The surface this antibody Fv covers on human Protein yippee-like 1 centers on an exposed strand and the loop that follows it. It offers open backbone for hydrogen bonding and a run of greasy side chains, bordered by charges and a glycine-containing loop.

Target sequence: MVKMTKSKTFQAYLPNCHRTYSCIHCRAHLANHDELISKSFQGSQGRAYLFNSVVNVGCGPAEERVLLTGLHAVADIYCENCKTTLGWKYEHAFESSQKYKEGKFIIELAHMIKDNGWE

Starting design: VH: EVQLVESGGGLVKPGGSLRLSCAASGFTFSDYAMHWVRQTPEKRLEWVATIGAKGGYTYFPDSVKGRFTISRDNAKNSLYLQMNSLRAEDTAVYYCARNNPDGDYDGTVIIAVWGQGTTVTVSS VL: DIVMTQTPLSLSVTPGQPASISCKSSQRLPPLFGITDLNWYLQKPGQSPQLLIYYASNRASGVPDRFSGSGSGTDFTLKISRVEAEDVGVYYCMQASRLPFTFGGGTKVEIK

This is the structural model for those sequences.
Amino acid sequence: MVKMTKSKTFQAYLPNCHRTYSCIHCRAHLANHDELISKSFQGSQGRAYLFNSVVNVGCGPAEERVLLTGLHAVADIYCENCKTTLGWKYEHAFESSQKYKEGKFIIELAHMIKDNGWE
Amino acid sequence: EVQLVESGGGLVKPGGSLRLSCAASGFTFSDYAMHWVRQTPEKRLEWVATIGAKGGYTYFPDSVKGRFTISRDNAKNSLYLQMNSLRAEDTAVYYCARNNPDGDYDGTVIIAVWGQGTTVTVSS
Amino acid sequence: DIVMTQTPLSLSVTPGQPASISCKSSQRLPPLFGITDLNWYLQKPGQSPQLLIYYASNRASGVPDRFSGSGSGTDFTLKISRVEAEDVGVYYCMQASRLPFTFGGGTKVEIK
Repeated sequence: MVKMTKSKTFQAYLPNCHRTYSCIHCRAHLANHDELISKSFQGSQGRAYLFNSVVNVGCGPAEERVLLTGLHAVADIYCENCKTTLGWKYEHAFESSQKYKEGKFIIELAHMIKDNGWE
Repeated sequence: EVQLVESGGGLVKPGGSLRLSCAASGFTFSDYAMHWVRQTPEKRLEWVATIGAKGGYTYFPDSVKGRFTISRDNAKNSLYLQMNSLRAEDTAVYYCARNNPDGDYDGTVIIAVWGQGTTVTVSS
Repeated sequence: DIVMTQTPLSLSVTPGQPASISCKSSQRLPPLFGITDLNWYLQKPGQSPQLLIYYASNRASGVPDRFSGSGSGTDFTLKISRVEAEDVGVYYCMQASRLPFTFGGGTKVEIK
């Protein structure tokens, strides 16, 4: 697994036997379904999934923003292969009840496609 | 139908205190972050306070921080603003407002649904 | 604090004609996931403010499509393609990107 801001790992592949999500624009692998923490998120543009880890994802700079659940430091994330925007990463949560999100990744469903292992 | 009804406004001398209330109905109050916004006699809008849906956080601008307290009672569907050490510049119509969407969505703040307002006048 | 500056301060519009309102922020409103926390409100005479536009360009529920918002960074615009009598009131922009949340000074729209 490769997870780094501005990482130069062009490709990391998830095992074909796992249910995977891929970038809808370029089909780079993004996440294993087994890394899904919650489907109960909705970002500003639609439904979103919270993942424990992702691959082939770059991060922008973290900015402090007030979210519906309180103040966070968050960074936009994008597909490292094609640069399409995917969602965001929680760098820091200022409220103790929200600390479980730190280091985790939101990807909106509109930017993903189910790829391998779904049937 | 969403309704927000403010009360508790009135005339108070500088240095005094007031407690504003907002009665909410027509939605699941405990799911929504809530705000207070005031409108000055010059018709400027100023954000005053925000409280999370479960009361887990509160935020204030520096102009009222330390003097105002926001609280909620989710069992009574009620939002409160305790205002202490009032100054002439606190004179305004105070609006209770609901955030949209509810707090189950991790989006940004949208101050969406506003009550009718209650007037606070701070004058000697 | 981010200062939100609206121009013009007032507008007199012949019914059926377009109107345009500018809102400029003193600092960039950094997007999160491409979304800018810039909202527009209308306060009709004798009423509370009502949400028109959120995230710079999304119409709130029930808002007619003659209202449109645009912009990014520091420059934002609300347009009304054909002003109607019920559009009279004061329009405010608001940023929710950074604490404290701040409103523009308002733009009064009247029918002539």

All structures and binding effects here are computed predictions, not experimental findings. Numbering is sequential along each chain. Binder residues are marked heavy-chain or light-chain, and the residues they touch belong to the target. Each candidate is built on the parent, the best design so far.

The first candidate combines heavy-chain P101F + light-chain S97T. The proline rests on L68, and the serine grazes E64 and R65. The pair leaves the Fv a stronger predicted binder and is kept. Threonine settles against R65 while phenylalanine only skims L68, suggesting that threonine's extra methyl helps, though neither mutation is tested alone.

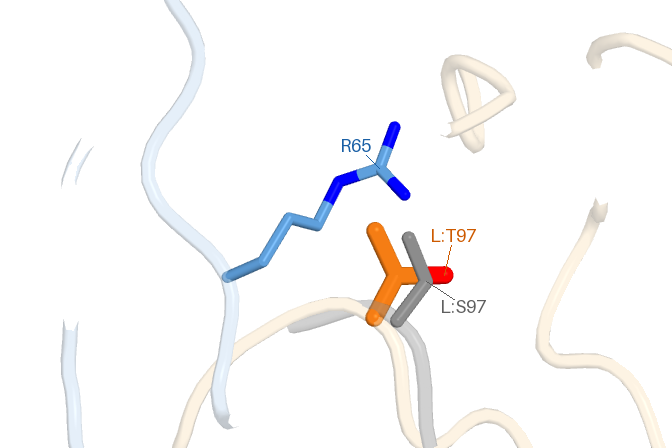
Light-chain S97T beside target R65, with the old side chain gray, the new one orange and the target blue. Here and below, any dashes link polar atoms that lie close in one sampled model; the discussion ignores those that don't recur across predictions.

Heavy-chain D106S + G107D changes an aspartate that hydrogen-bonds to T69 and Y90 and pairs with K101, and a glycine bonded backbone to backbone with L68. This variant is predicted to bind far less strongly than the parent. No reliable pose emerges, so contacts cannot explain why, but a carboxylate may be unwelcome beside greasy L68.

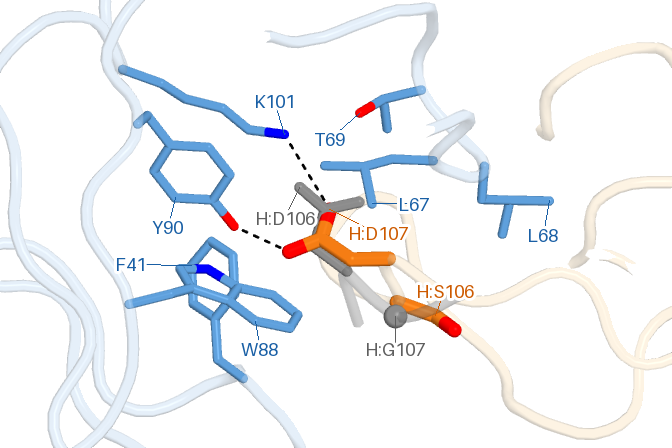
Heavy-chain D106S + G107D with target L68, T69, Y90 and K101.

Next comes heavy-chain N99V + Y105T + light-chain L99Y. The asparagine brushes L68, the tyrosine lies along S40, F41 and Q42, and the leucine covers V66. As modeled, the trio appears to impair binding severely. The pose is too uncertain to assign blame.

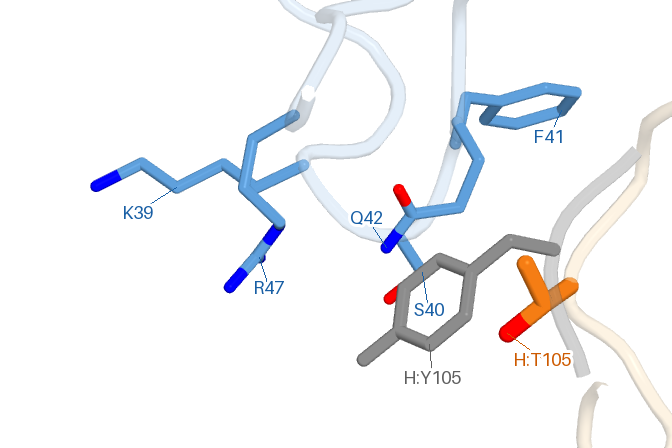
Heavy-chain Y105T with target S40, F41 and Q42.

Heavy-chain Y57S + Y105V replaces that same tyrosine along with heavy-chain Y57, which bonds to the L68 backbone and spreads over L68, T69, G70 and E95. The result is a weaker predicted binder. Valine stays against S40 and F41, but serine reaches only T69, and nearby heavy-chain Y59 loses its bonds to L71 and E95. Removing the ring may loosen that whole patch.

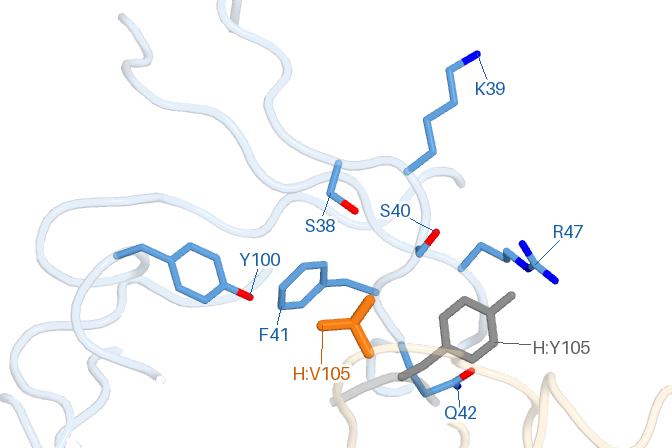
Heavy-chain Y105V with target S40, F41 and Q42.

Heavy-chain Y59K alters that neighbor, which touches V66, G70 and L71 while hydrogen-bonding to the L71 backbone and E95. Computed binding falls below the parent's. Lysine forms a salt bridge with E95, apparently too little compensation for the ring's broad contact and the hydroxyl's bonds.

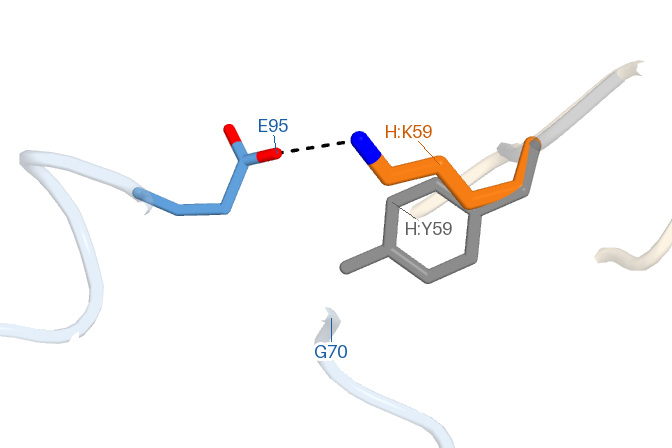
Heavy-chain Y59K with target G70 and E95, the old binder overlaid on the new pose.

In heavy-chain G56D + light-chain R98K, the original glycine just reaches E95 and the arginine pairs with E63. The modeled changes appear to enhance binding slightly, and both carry forward. Lysine preserves the salt bridge, aspartate hovers near E95 and S97, and heavy-chain D106 nestles against Y90. No contact clearly explains the gain.

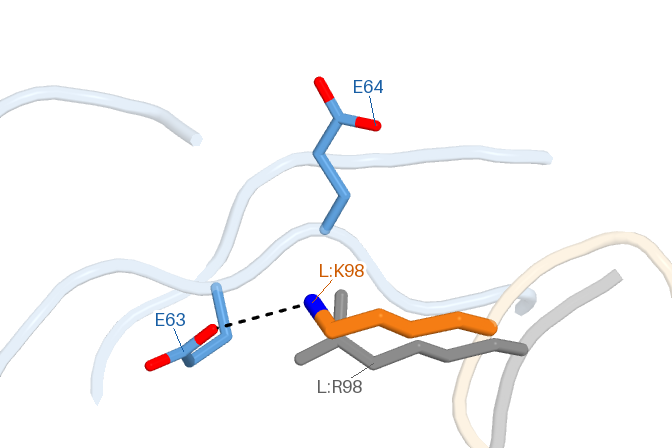
Light-chain R98K with target E63 and E64.

Light-chain P30K replaces a proline that leans on E63 and bonds to R65 through its backbone. It leaves the Fv a weaker binder in the prediction. Lysine keeps that bond and adds a salt bridge to E63, but heavy-chain contacts with L68, G70 and Y90 slip, perhaps outweighing the new charge pair.

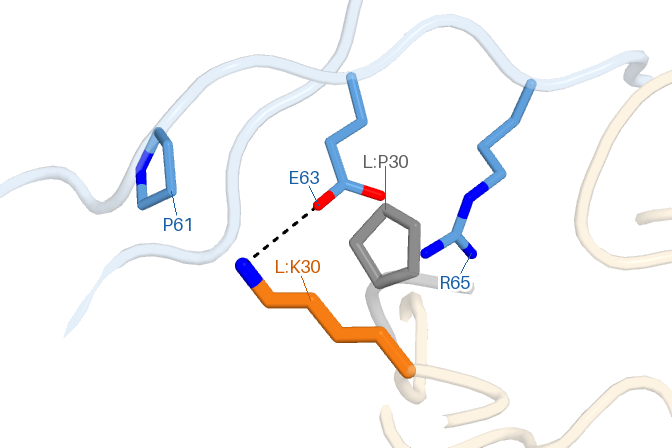
Light-chain P30K with target P61, E63 and R65.

Light-chain P30K + L32Y repeats that mutation and enlarges a leucine touching R65 and V74. By prediction, this variant probably binds less strongly than the parent. Tyrosine extends to L67 and W88, yet light-chain D37 loses its salt bridge to R65. The added bulk does not seem to rescue the lysine.

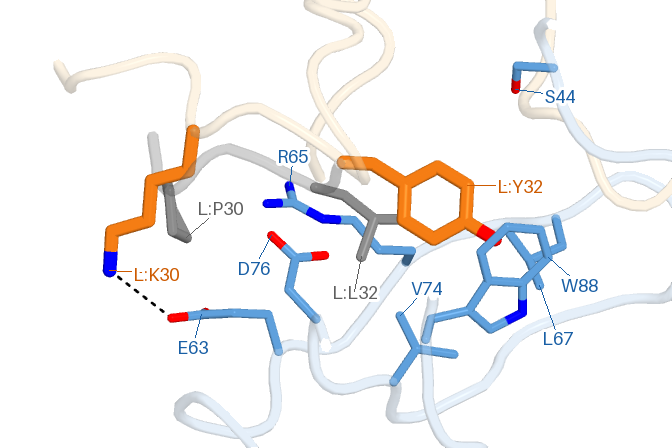
Light-chain P30K + L32Y with target E63, R65, L67, V74 and W88.

Heavy-chain Y57S + light-chain F33Y changes the tyrosine over the L68 loop and a phenylalanine that contacts G87 and W88, its backbone bonded to D76. In the model, this appears to impair binding. The new tyrosine hydrogen-bonds to E108 and H111, but serine retains only its bond to L68, and heavy-chain Y59 again loses its bonds to L71 and E95. That recurrence casts suspicion on the serine.

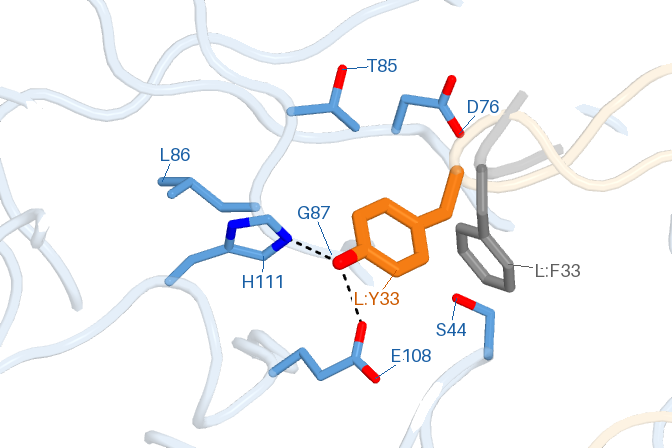
Light-chain F33Y with target D76, G87, E108 and H111.

Heavy-chain Y57N + D106Y swaps the same loop-covering tyrosine and the aspartate linking T69, Y90 and K101. Together they make a far weaker predicted binder. The pose shifts: asparagine bonds to the L68 and T69 backbones, while the new tyrosine lies along Q42, G43 and S44. A ring may not fit where the aspartate sat, compounding the lost loop coverage.

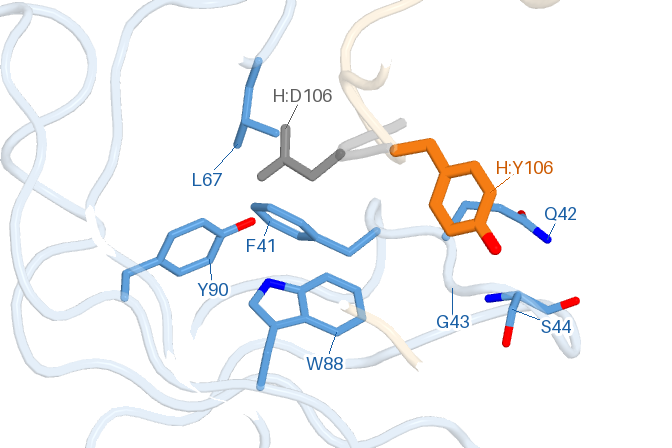
Heavy-chain D106Y with target Q42, G43, S44 and Y90.

Heavy-chain G107L + T108P replaces the glycine bonded to L68 and a threonine loosely skirting R65 through L68. The variant is expected to bind more strongly and becomes the parent. Leucine keeps the backbone bond and reaches G43, proline meets L67, and heavy-chain V109 gains a backbone bond with V66. The pair plausibly adds nonpolar contact while steadying the loop against the target's strand.

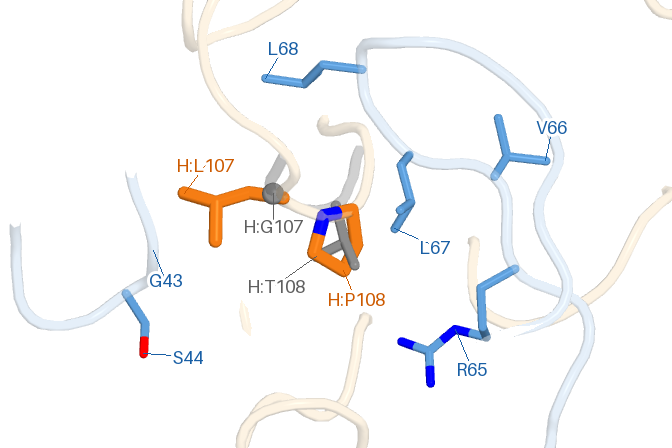
Heavy-chain G107L + T108P with target G43, V66, L67 and L68.

Heavy-chain Y57H + light-chain F33V shrinks the residues over the L68 loop and W88, respectively. The modeled pair appears to weaken binding. Histidine covers T69, G70 and E95 but bonds to G70 instead of L68, valine still touches W88, and heavy-chain V109 loses its backbone bond. A looser hold around L68 may be responsible.

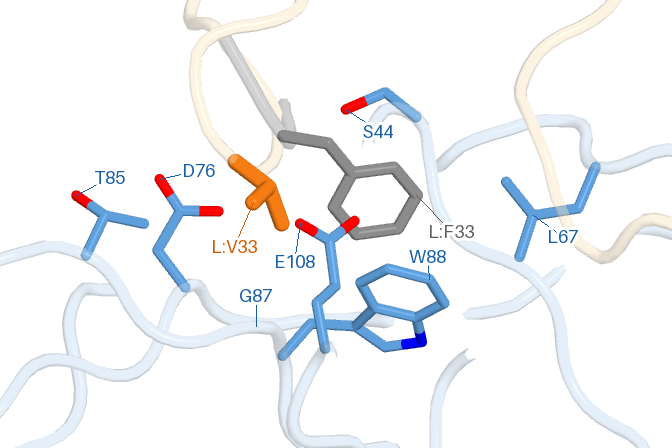
Light-chain F33V with target D76, T85, G87 and W88.

Heavy-chain D106G removes the side chain bonded to T69, Y90 and K101. It leaves the Fv about as good a predicted binder, so the parent stays. Glycine bonds to the Q42 backbone, and heavy-chain D104 moves against Q42 and L68. In this version of the loop, rearrangement seems able to cover for the aspartate.

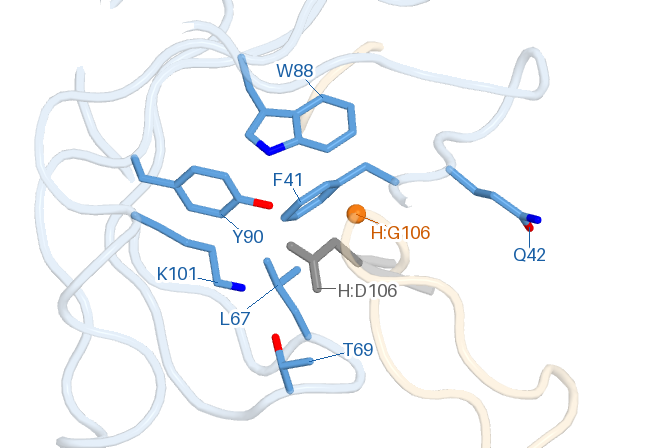
Heavy-chain D106G with target Q42, T69, Y90 and K101.

Heavy-chain D56G + G103I + A112G changes an aspartate now bonded to S97, a glycine grazing L68 and T69, and an alanine without lasting target contact. The variant is predicted to bind about as strongly as the parent and is set aside. The S97 bond disappears and isoleucine scarcely reaches T69, suggesting peripheral positions or effects that cancel.

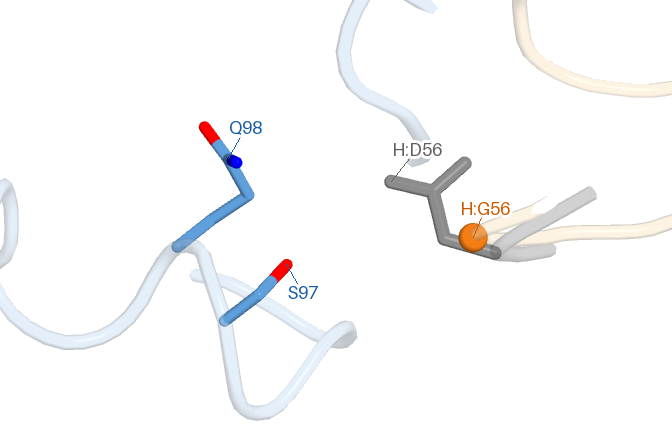
Heavy-chain D56G with target S97 and Q98.

Light-chain L32I reshapes the leucine against R65 and V74. In the model it appears to enhance binding, and it is kept. Isoleucine also reaches E63, and light-chain F33 now meets V74, so moving the branch point may tighten the local fit.

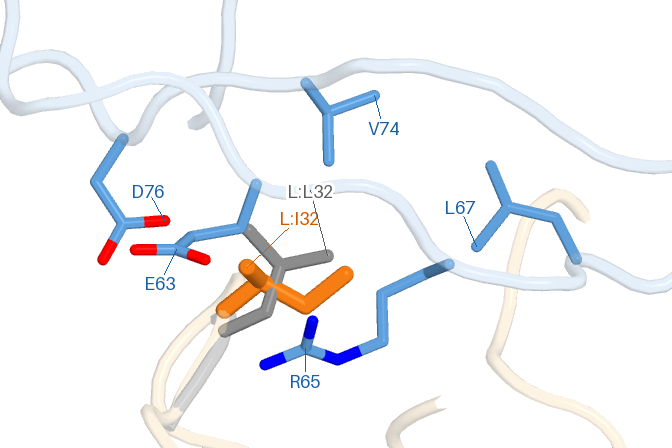
Light-chain L32I with target E63, R65 and V74.

Light-chain P30R + I32L + F33M reverses that mutation and replaces both the proline on E63 and the phenylalanine now against L67, V74 and W88. The trio yields a stronger predicted binder and is adopted. Arginine forms a salt bridge with E63 and, unlike the earlier lysine, also lies against it. Leucine retains isoleucine's contacts, and flexible methionine covers the same greasy patch as phenylalanine. The three may fit better together, but their contributions cannot be separated.

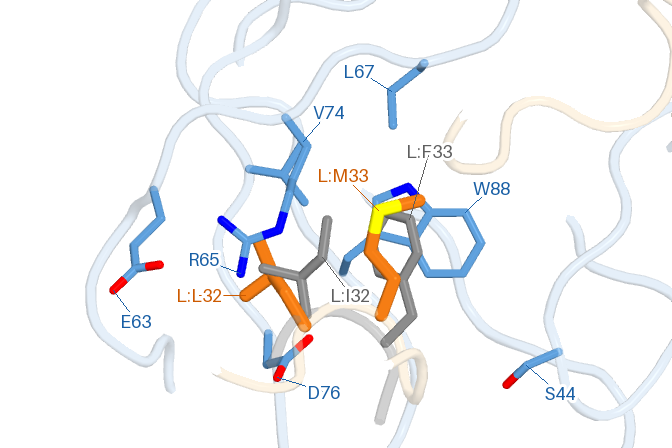
Light-chain I32L + F33M with target R65, L67, V74 and W88.

That candidate is the best overall, with far stronger predicted binding than the start. It carries heavy-chain G56D + P101F + G107L + T108P and light-chain P30R + F33M + S97T + R98K.

Final design: VH: EVQLVESGGGLVKPGGSLRLSCAASGFTFSDYAMHWVRQTPEKRLEWVATIGAKGDYTYFPDSVKGRFTISRDNAKNSLYLQMNSLRAEDTAVYYCARNNFDGDYDLPVIIAVWGQGTTVTVSS VL: DIVMTQTPLSLSVTPGQPASISCKSSQRLRPLMGITDLNWYLQKPGQSPQLLIYYASNRASGVPDRFSGSGSGTDFTLKISRVEAEDVGVYYCMQATKLPFTFGGGTKVEIK

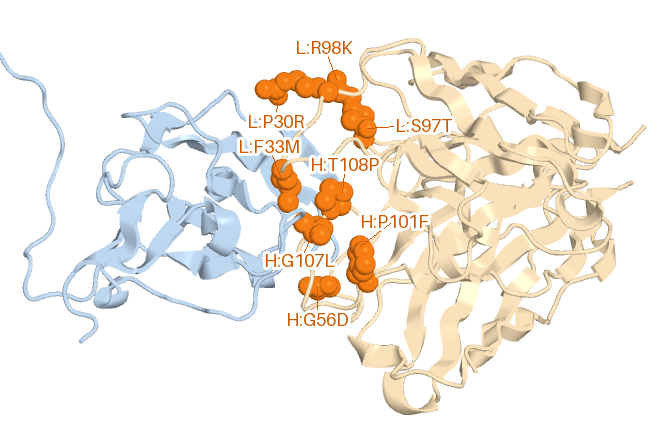
The final complex, with the target pale blue, the binder pale orange and side chains that differ from the start as orange spheres.

The predictions favor a binder that grips target V66 through L68 with both backbone bonds and nonpolar side chains, as heavy-chain L107, P108 and V109 do, while light-chain L99 and F101 cover V66. They favor tyrosines at heavy-chain 57 and 59 over the adjoining loop and E95. On the light chain, they favor a medium aliphatic residue at 32, a hydrophobic one at 33 facing W88 and, at least alongside leucine and methionine there, arginine at 30 facing E63.

Heavy-chain 106 accepts aspartate or, in the remodeled loop, glycine, whereas combinations placing tyrosine there or aspartate at 107 fare very poorly. The predictions also discourage shrinking heavy-chain Y57, or trading a close-fitting ring for a lysine salt bridge alone.